The target is a CopG family transcriptional regulator from Halobacteriales.

Target sequence: MDSIPYKLRRSKVNEGRDQIPFFLREEVVADEDHLQDRLEDDLGEQVYKSDYREAAMVVAQRNPDLVAAVLREWGYDLR

Starting antibody Fv, numbered sequentially along each chain: VH: EVQLQQSGPELVKPGASVKISCKASGYNFLEYRMNWVKQSHGKNLEWIGLIGPGEGNTRYNQKFKGKATLTVDKSSRTAYMELLSLTSEDSAVYYCARQDNNDNSLDVWGAGTTVTVSS VL: DIQMTQTTSSLSASLGDRVTISCRASQDISKALHWYQQKPDGTVNLLIFYADDLESGVPSRFSGSGSGTDYSLTISNLEQEDIATYFCQQSKFLPLTFGGGTKLEIK

Folding the sequences together gives this model.
Amino acid sequence: MDSIPYKLRRSKVNEGRDQIPFFLREEVVADEDHLQDRLEDDLGEQVYKSDYREAAMVVAQRNPDLVAAVLREWGYDLR
Amino acid sequence: EVQLQQSGPELVKPGASVKISCKASGYNFLEYRMNWVKQSHGKNLEWIGLIGPGEGNTRYNQKFKGKATLTVDKSSRTAYMELLSLTSEDSAVYYCARQDNNDNSLDVWGAGTTVTVSS
Amino acid sequence: DIQMTQTTSSLSASLGDRVTISCRASQDISKALHWYQQKPDGTVNLLIFYADDLESGVPSRFSGSGSGTDYSLTISNLEQEDIATYFCQQSKFLPLTFGGGTKLEIK
């Protein structure tokens, strides 16, 4: 079971997930279309929105320096 | 209530173009791809393509490249499909349909727009 | 392109019957299979998504099953309002593709 990838072992797309609301600016929501298209091209199949959103959070957690760089662009840590 | 309101029937001549609309209401328009589906002779359903309403990114069924052009107007929450160089084979009912975020089903459909191409 | 086959194009049944409509994909679609009902007036409604999940507001006499390449829609206790054409559709691959439809008539 745990050696089988999540997508292949689930009985429903969002199995084991909780819904977590975000506050996102309209431009951020709009830009998701580009990411979704790119991922579908790279992976050769349609990708569920909940899957790529969760994957993006995992990537962010693994790359805190990239997240911090964005936050500094927004004005955090001004020196 | 989620609704997709399509423009009315079109009677057009061969060689002309037609642009049909699909106005969305009751949901966040930018969150959902919009699909277009052709139904010939009240029977066969063919996917034409989809458009991401945020950036206007499109994906087309190869059969409809050059025939159909998908666009959106974010401010009016309206998707459009333009059909070019119409022939009698383009006579059909055309549906817009919203793609669900969680399972990629077409969960809400418009009522359909009948396009009749006649000389 | 993924071919979706509904071998039965027309089906006749009596009120109260249980009917099953089959749908086969030309390759594995990993339950990315949806069922639609098209009423005689042209209205299209989602019934079942992801092979076996019932859409909100759809009567529980509708059910779906299947995996891989083979899927089915079952209508129990057939009612007059179930006169319609039923389409399966896969969403794993683009282009999205539909089965040819099964027209259900009440005799």
């Amino acid at each position: 079971m745990d050696s089988i990838p999540y997508k292949l072992r689930r009985s429903k797309v969002n199995e084991g997930r909780d819904q977590i609301p975000f506050f996102l600016r309209e431009e951020v929501v709009a830009d998701e279309d580009h990411l979704q298209d790119r991922l579908e091209d790279d992976l050769g199949e349609q990708v569920y929105k909940s899957d790529y959103r969760e994957a993006a959070m995992v990537v962010a957690q693994r790359n805190p320096d990239l997240v911090a760089a964005v936050l500094r662009e927004w004005g955090y840590d001004l020196r | 209530e989620v609704q997709l309101q399509q423009s009315g029937p079109e009677l057009v001549k061969p060689g002309a173009s037609v642009k049909i609309s699909c106005k969305a209401s009751g949901y966040n328009f930018l969150e959902y791809r919009m699909n277009w589906v052709k139904q010939s002779h009240g029977k066969n359903l063919e996917w034409i393509g989809l458009i991401g309403p945020g950036e206007g990114n499109t994906r087309y069924n190869q059969k409809f490249k050059g025939k159909a052009t998908l666009t959106v107007d974010k401010s009016s929450r309206t998707a459009y499909m333009e059909l070019l160089s119409l022939t009698s084979e383009d006579s059909a009912v055309y549906y817009c349909a919203r793609q669900d975020n969680n399972d990629n089903s077409l969960d809400v459909w418009g009522a359909g727009t009948t396009v009749t191409v006649s000389s | 392109d993924i071919q979706m086959t509904q071998t039965t194009s027309s089906l006749s049944a009596s009120l109260g019957d249980r009917v099953t409509i089959s749908c086969r994909a030309s390759q594995d679609i990993s339950k990315a299979l949806h069922w639609y009902q098209q009423k005689p007036d042209g209205t299209v409604n989602l019934l079942i998504f992801y092979a076996d999940d019932l859409e909100s507001g759809v009567p529980s006499r509708f059910s779906g099953s299947g995996s891989g390449t083979d899927y089915s829609l079952t209508i129990s206790n057939l009612e007059q309002e179930d006169i319609a054409t039923y389409f399966c559709q896969q969403s794993k691959f683009l282009p999205l593709t539909f089965g040819g439809g099964t027209k259900l008539e009440i005799k």

The structures and binding effects described here all come from computation, so they are plausible estimates and not measurements.

The first candidate carries heavy-chain D103N, which is predicted to be harmless. Asp103 sits in CDR-H3 and only grazes target Tyr48, and asparagine does the same. The substitution removes a charge while keeping the shape, and that charge seems to matter little at the edge of the interface. The starting design remains the running best.

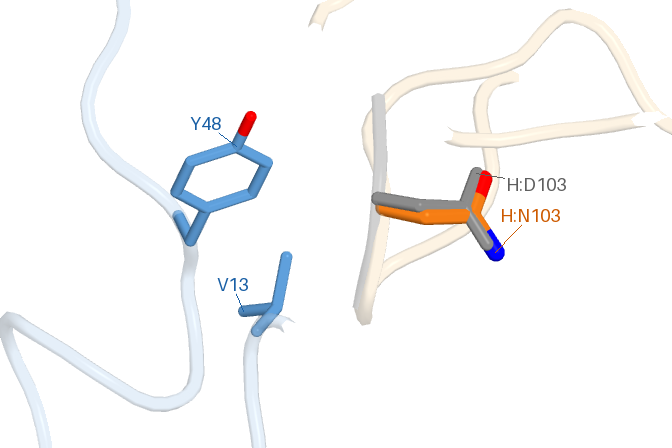
Heavy-chain D103N near target Val13 and Tyr48, with the old side chain in gray, the new one in orange and the target's residues in blue. In every panel, a dashed line is a polar contact in that particular model; some don't hold up in repeat predictions, and the text doesn't count them.

With light-chain S91D, in CDR-L3, predicted binding is weaker. Serine and aspartate both make a backbone hydrogen bond to target Gln46, so the visible losses lie elsewhere: heavy-chain Gln99 gives up its hydrogen bond to Gln46, and heavy-chain Glu55 its backbone hydrogen bond to target Asp33. Light-chain Tyr50 gains contact with target Tyr48. Aspartate may disturb the polar arrangement around Gln46, and it is not kept.

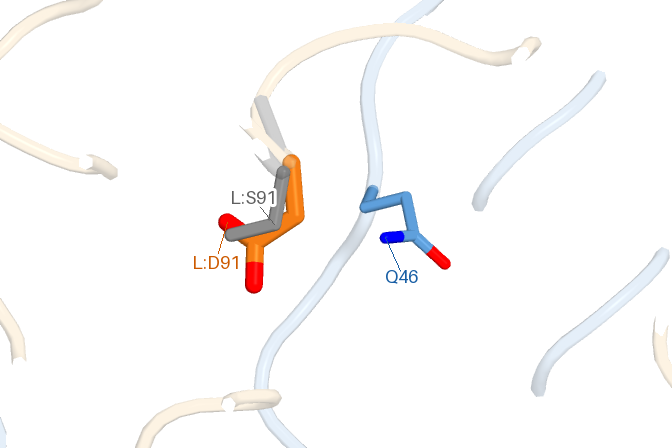
Light-chain S91D beside target Gln46.

Heavy-chain G54N with light-chain S30R is predicted to bind far more weakly. In CDR-H2, Gly54 makes a backbone hydrogen bond to target Asp33. Asn54 also bonds to Asp33 and presses against target Val29 and Ala30, but neighboring heavy-chain Glu55 loses its own bond to Asp33. In CDR-L1, Arg30 reaches target Leu8, where serine had no stable partner. A side chain at 54 may crowd a loop lying close to the target helix, though either substitution could be responsible. Both are dropped.

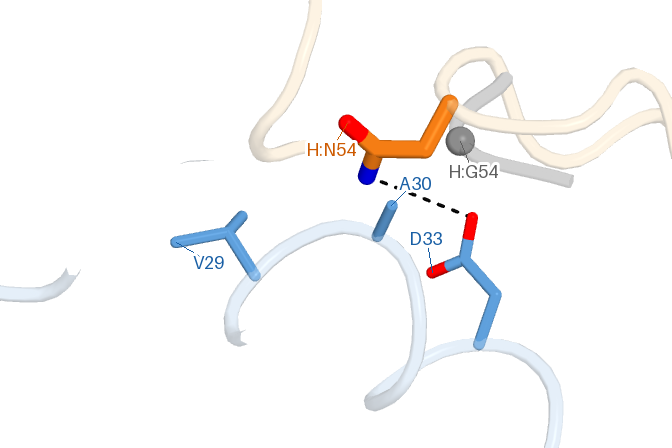
Heavy-chain G54N with target Val29, Ala30 and Asp33.

Light-chain A32G/L94W leaves predicted affinity about unchanged. Position 32 in CDR-L1 just brushes target Tyr48 as either residue, and Trp94 in CDR-L3 rests against target Gln46 as leucine did. Heavy-chain Asn104 gains contact with Gln46, while several heavy-chain polar links to target Asp37 and Glu40 disappear. The larger ring seems to fit without a net benefit, and the running best stays as it is.

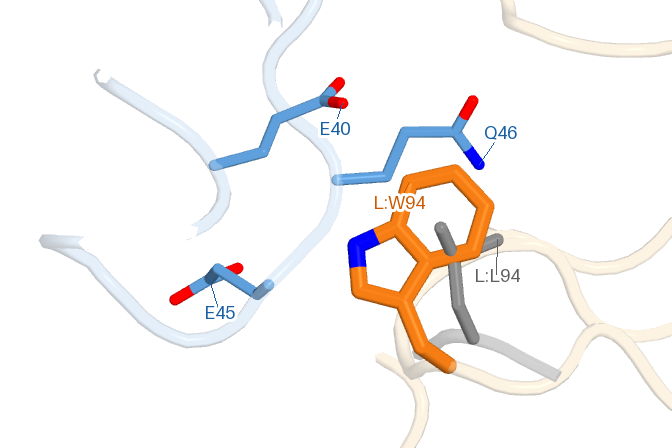
Light-chain L94W with target Glu40, Glu45 and Gln46.

The calculation disfavors heavy-chain N104D combined with light-chain Y50N. Position 104 in CDR-H3 lies against target Tyr48 before and after. The clearer change is in CDR-L2, where the Tyr50 ring covers target Lys12 and Val13 but the smaller asparagine only skims Val13 and Tyr48. Light-chain Lys31 also loses its hydrogen bond to the backbone of target Ser11. Lost ring packing is a likely cost, which new CDR-H3 hydrogen bonds to target Ser50 apparently do not repay, but the added charge at 104 may contribute too. The pair is discarded.

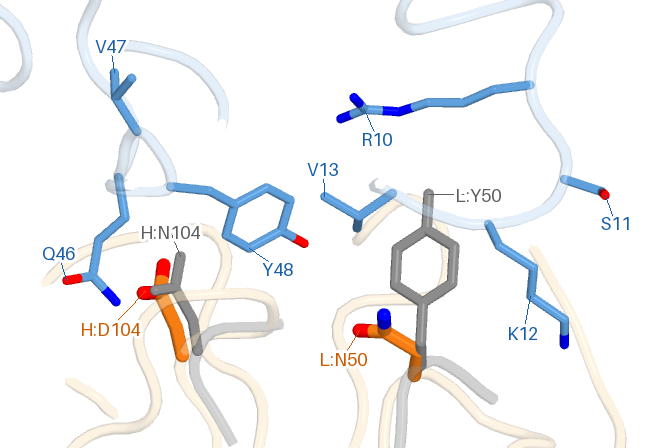
Light-chain Y50N and heavy-chain N104D with target Arg10 to Val13 and Gln46 to Tyr48.

Predicted affinity falls with heavy-chain R33K/G54T. Arg33, in CDR-H1, lies along target Gln36, forms salt bridges with Asp37 and Glu40, and hydrogen-bonds to Gln46. Lysine has the same charge but manages only a hydrogen bond to Gln36, probably because its single amino group cannot span partners as arginine's broad guanidinium does. Thr54 touches target Ala30 and bonds to Asp33, and, as with Asn54, heavy-chain Glu55 loses its bond to Asp33. The two effects cannot be separated, and neither substitution is kept.

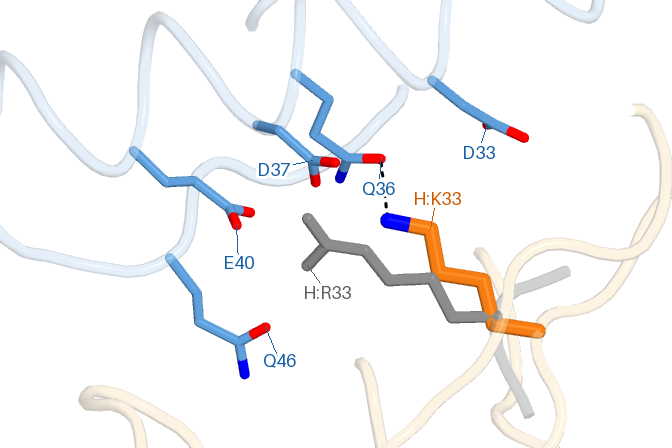
Heavy-chain R33K with target Asp33, Gln36, Asp37, Glu40 and Gln46.

Heavy-chain R33H on its own is predicted to be harmful. Histidine makes a hydrogen bond to target Asp33 but none of arginine's contacts with Gln36, Asp37, Glu40 and Gln46. The bonds from heavy-chain Gln99 to Gln46 and from heavy-chain Glu55 to Asp33 go as well. Histidine is shorter and mostly uncharged, so this single substitution suggests that the acidic patch needs arginine's reach and charge. Arg33 stays.

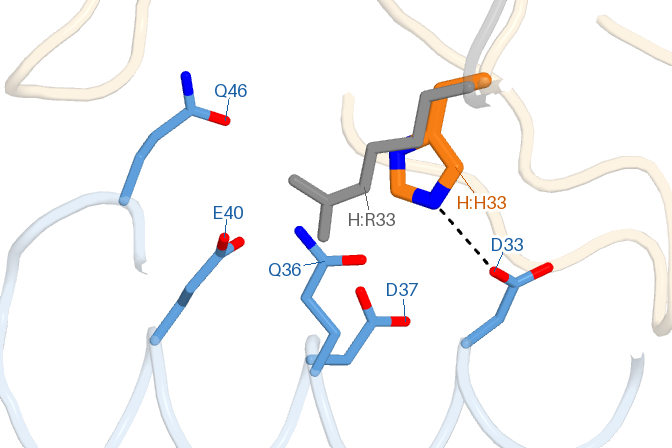
Heavy-chain R33H with target Asp33, Gln36, Asp37, Glu40 and Gln46.

For heavy-chain E55R, predicted binding is stronger. Glu55 in CDR-H2 holds a negative charge close to target Asp31, on a helix rich in acidic residues. Arginine turns that likely repulsion into a salt bridge and still lies against target His34. The backbone hydrogen bonds from positions 54 and 55 to target Asp33 are lost, but the better charge match appears to outweigh them. This candidate becomes the running best.

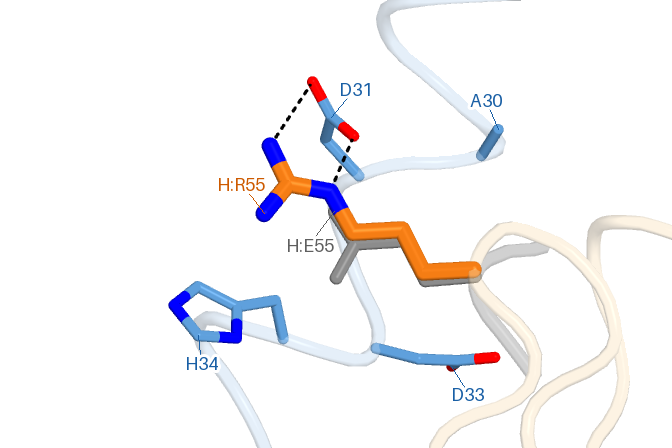
Heavy-chain E55R with target Ala30, Asp31, Asp33 and His34.

Adding heavy-chain D103K and light-chain S91T gives a candidate that is predicted to bind more weakly. Lys103 remains at the fringe of target Tyr48, Thr91 keeps the backbone hydrogen bond to target Gln46, and heavy-chain Gly54 even regains its bond to target Asp33. The contacts do not explain the decline, and both substitutions are set aside.

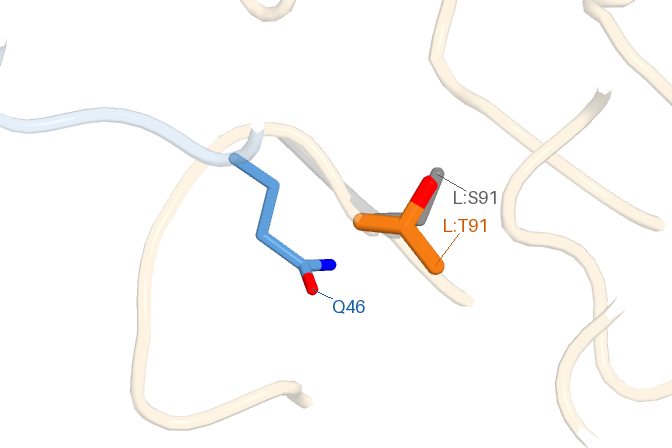
Light-chain S91T beside target Gln46.

Light-chain Y50V/D53G is disfavored by the calculation. In the running best, these CDR-L2 residues hold a target loop, with Tyr50 against Lys12 and Val13 and Asp53 in a salt bridge with Lys12. Neither valine nor glycine keeps a lasting contact, and light-chain Lys31 again lets go of the backbone of target Ser11. Shortening both side chains presumably leaves that loop unsupported, though their shares are unknown. Tyr50 and Asp53 are retained.

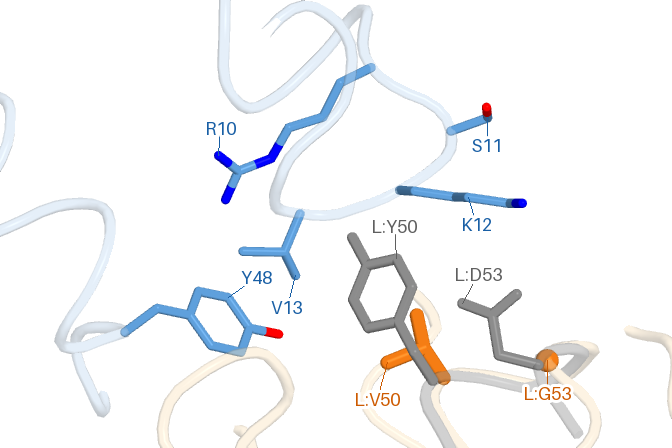
Light-chain Y50V/D53G with target Arg10, Ser11, Lys12, Val13 and Tyr48.

Heavy-chain R55A makes little difference to predicted binding. Alanine gives up the salt bridge with target Asp31 but still touches His34, and heavy-chain positions 54, 55 and 57 all gain backbone-mediated hydrogen bonds to target Asp33. Since a small neutral residue does about as well as arginine, much of the earlier gain probably came from removing glutamate's negative charge. The running best keeps Arg55.

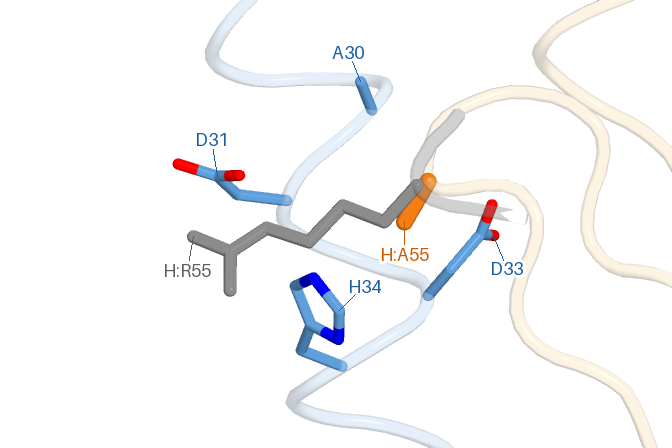
Heavy-chain R55A with target Ala30, Asp31, Asp33 and His34.

Predicted affinity rises with heavy-chain L30I/N101G. In CDR-H1, Leu30 leans only on target Glu26, whereas isoleucine, branched nearer the backbone, also meets the nonpolar Val29 and Ala30. In CDR-H3, Gly101 loses asparagine's packing against target Lys49 but preserves the hydrogen bond between their backbones. CDR-H2 engages more fully too: Gly54 bonds to target Asp33 again, and Arg55 reaches Ala30 and the backbone of Glu27. A snugger fit on the helix is a reasonable explanation, although neither substitution is tested alone. Both enter the running best.

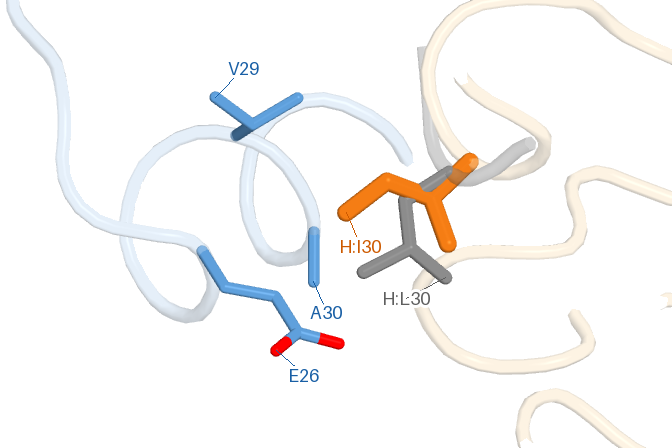
Heavy-chain L30I with target Glu26, Val29 and Ala30.

Heavy-chain I30L/R55E, which restores two starting residues, is predicted to be harmful. Leucine withdraws from target Val29 and Ala30, and glutamate puts a negative charge back beside target Asp31, giving up the salt bridge and the bond to the Glu27 backbone. Heavy-chain Arg33 also loses its salt bridge with target Asp37. This agrees with the earlier reading of both positions without measuring either separately. Ile30 and Arg55 stay.

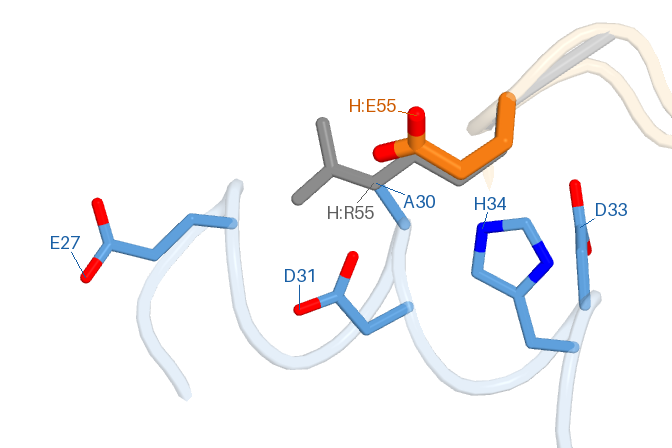
Heavy-chain R55E with target Glu27, Ala30, Asp31, Asp33 and His34.

With heavy-chain R33S/D103V, predicted binding is weaker. Serine is too short to hold any of arginine's partners, target Gln36, Asp37, Glu40 and Gln46, and heavy-chain Asn57 loses contacts with target Asp33 and Asp37. Val103 only brushes target Val13 and Tyr48. Given the result for R33H alone, the missing arginine is the likelier cause. The running best is unchanged.

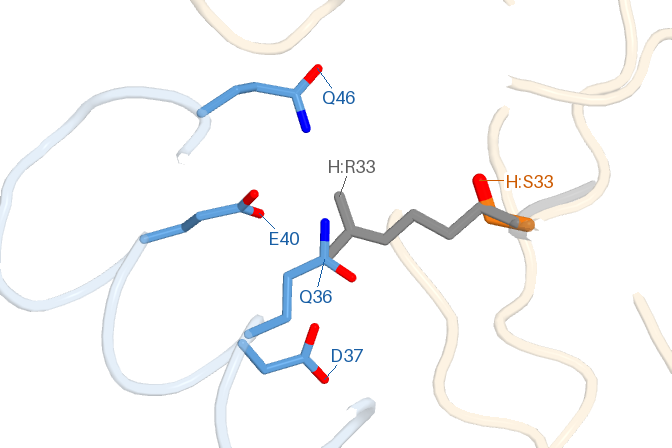
Heavy-chain R33S with target Gln36, Asp37, Glu40 and Gln46.

The calculation also disfavors heavy-chain I30Y. Tyrosine keeps the contacts with target Glu26, Val29 and Ala30 and adds a hydrogen bond to Glu26. However, heavy-chain Arg33 loses its salt bridge with target Asp37, and heavy-chain Arg55 its bond to the Glu27 backbone. The bulky ring may shift the neighboring loops, a reminder that a local gain can be paid for elsewhere. Ile30 is retained.

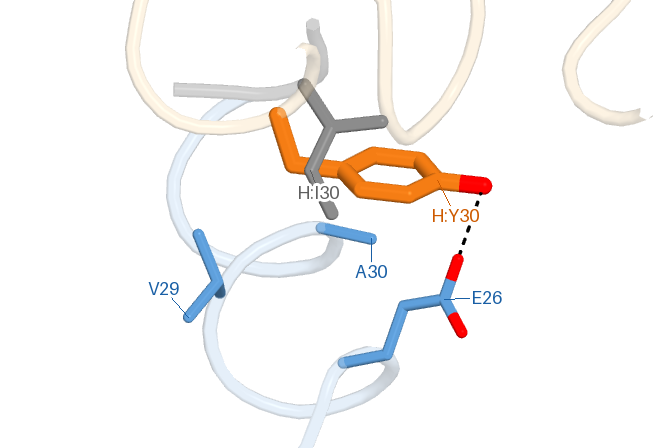
Heavy-chain I30Y with target Glu26, Val29 and Ala30.

Heavy-chain D103S with light-chain S91E is predicted to be harmless. Ser103, like aspartate, scarcely meets target Tyr48. Glu91 keeps the backbone hydrogen bond to target Gln46 and extends to Tyr48, lying against it and hydrogen-bonding to it, while light-chain Tyr50 also gains contact there. Unlike the Asp91 candidate, this one preserves the bond from heavy-chain Gln99 to Gln46, so negative charge at 91 is not necessarily a problem. With no clear gain, the pair is not adopted.

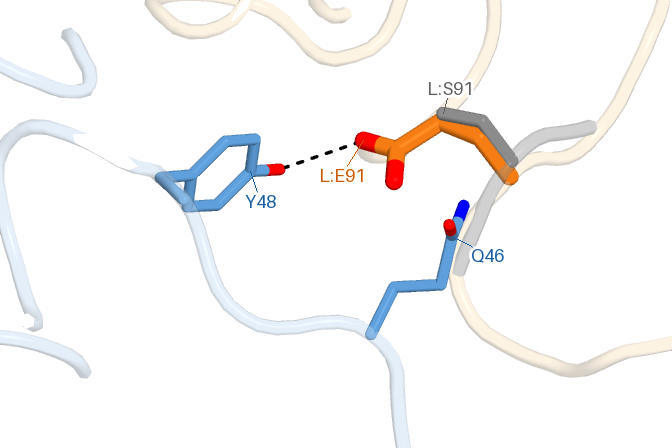
Light-chain S91E with target Gln46 and Tyr48.

Heavy-chain G52S with light-chain D53S is predicted to bind more tightly. In CDR-H2, serine settles against target Asp33, which glycine hardly reached, although heavy-chain Arg55 and Asn57 give up some contact with Asp33 and Asp37. In CDR-L2, Ser53 replaces the salt bridge to target Lys12 with a hydrogen bond, and neighboring light-chain Asp52 takes over the salt bridge. Closer packing at Asp33 and the shared hold on Lys12 could each help, and the credit cannot be divided. This candidate becomes the running best.

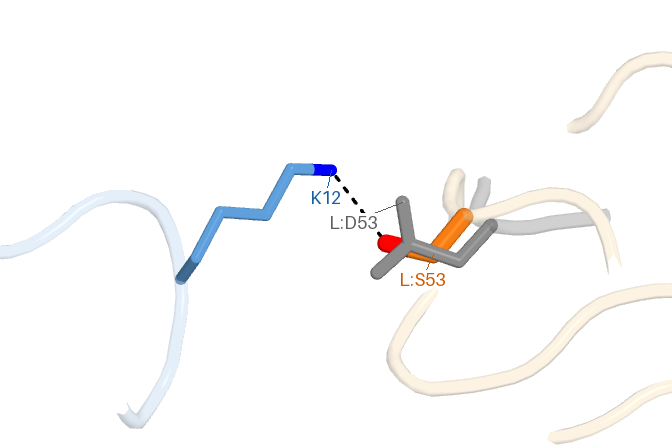
Light-chain D53S beside target Lys12.

The best design overall carries heavy-chain L30I/G52S/E55R/N101G and light-chain D53S. Its modelled interface is confident, and its predicted binding is far stronger than that of the starting design.

Final sequence: VH: EVQLQQSGPELVKPGASVKISCKASGYNFIEYRMNWVKQSHGKNLEWIGLISPGRGNTRYNQKFKGKATLTVDKSSRTAYMELLSLTSEDSAVYYCARQDGNDNSLDVWGAGTTVTVSS VL: DIQMTQTTSSLSASLGDRVTISCRASQDISKALHWYQQKPDGTVNLLIFYADSLESGVPSRFSGSGSGTDYSLTISNLEQEDIATYFCQQSKFLPLTFGGGTKLEIK

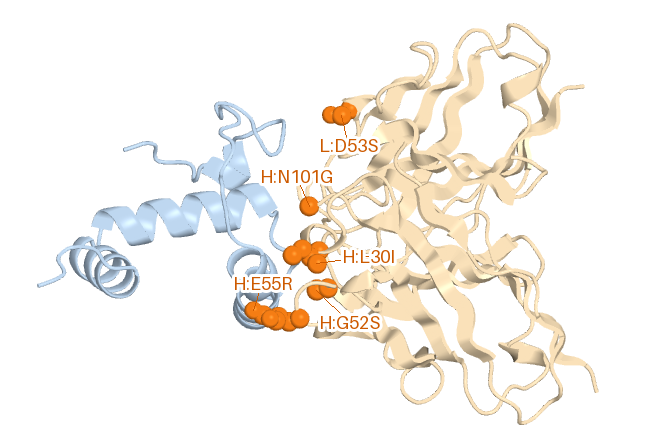
The whole final complex, with the target in pale blue, the binder in pale orange and the side chains that differ from the start as orange spheres.

Taken together, the predictions favor a binder that meets the target's acidic helix with positive or neutral side chains. The firmest preference is for heavy-chain Arg33, which links target Asp37, Glu40 and Gln46; every candidate that replaces it is disfavored. Heavy-chain Arg59 also pairs with this patch, though it is never varied. At heavy-chain 55, beside target Asp31, arginine or alanine serves and glutamate is best avoided.

Along the same helix, the calculation favors a compact fit. Isoleucine at heavy-chain 30 suits target Val29 and Ala30 better than tyrosine does, and the best design has serine at heavy-chain 52 and glycine at 54 next to target Asp33. Both candidates with a side chain at 54 are disfavored, although each carries a second substitution.

On the target's loops, the favored designs keep the ring of light-chain Tyr50 against Lys12 and Val13, with polar partners for Lys12 at light-chain 52 and 53. Target Gln46 is held by heavy-chain Gln99 and CDR-L3, where serine at light-chain 91 is a safe choice and aspartate is disfavored. The backbone bond to target Lys49 needs no side chain at heavy-chain 101, and no tested replacement at the peripheral heavy-chain 103 brings a predicted gain.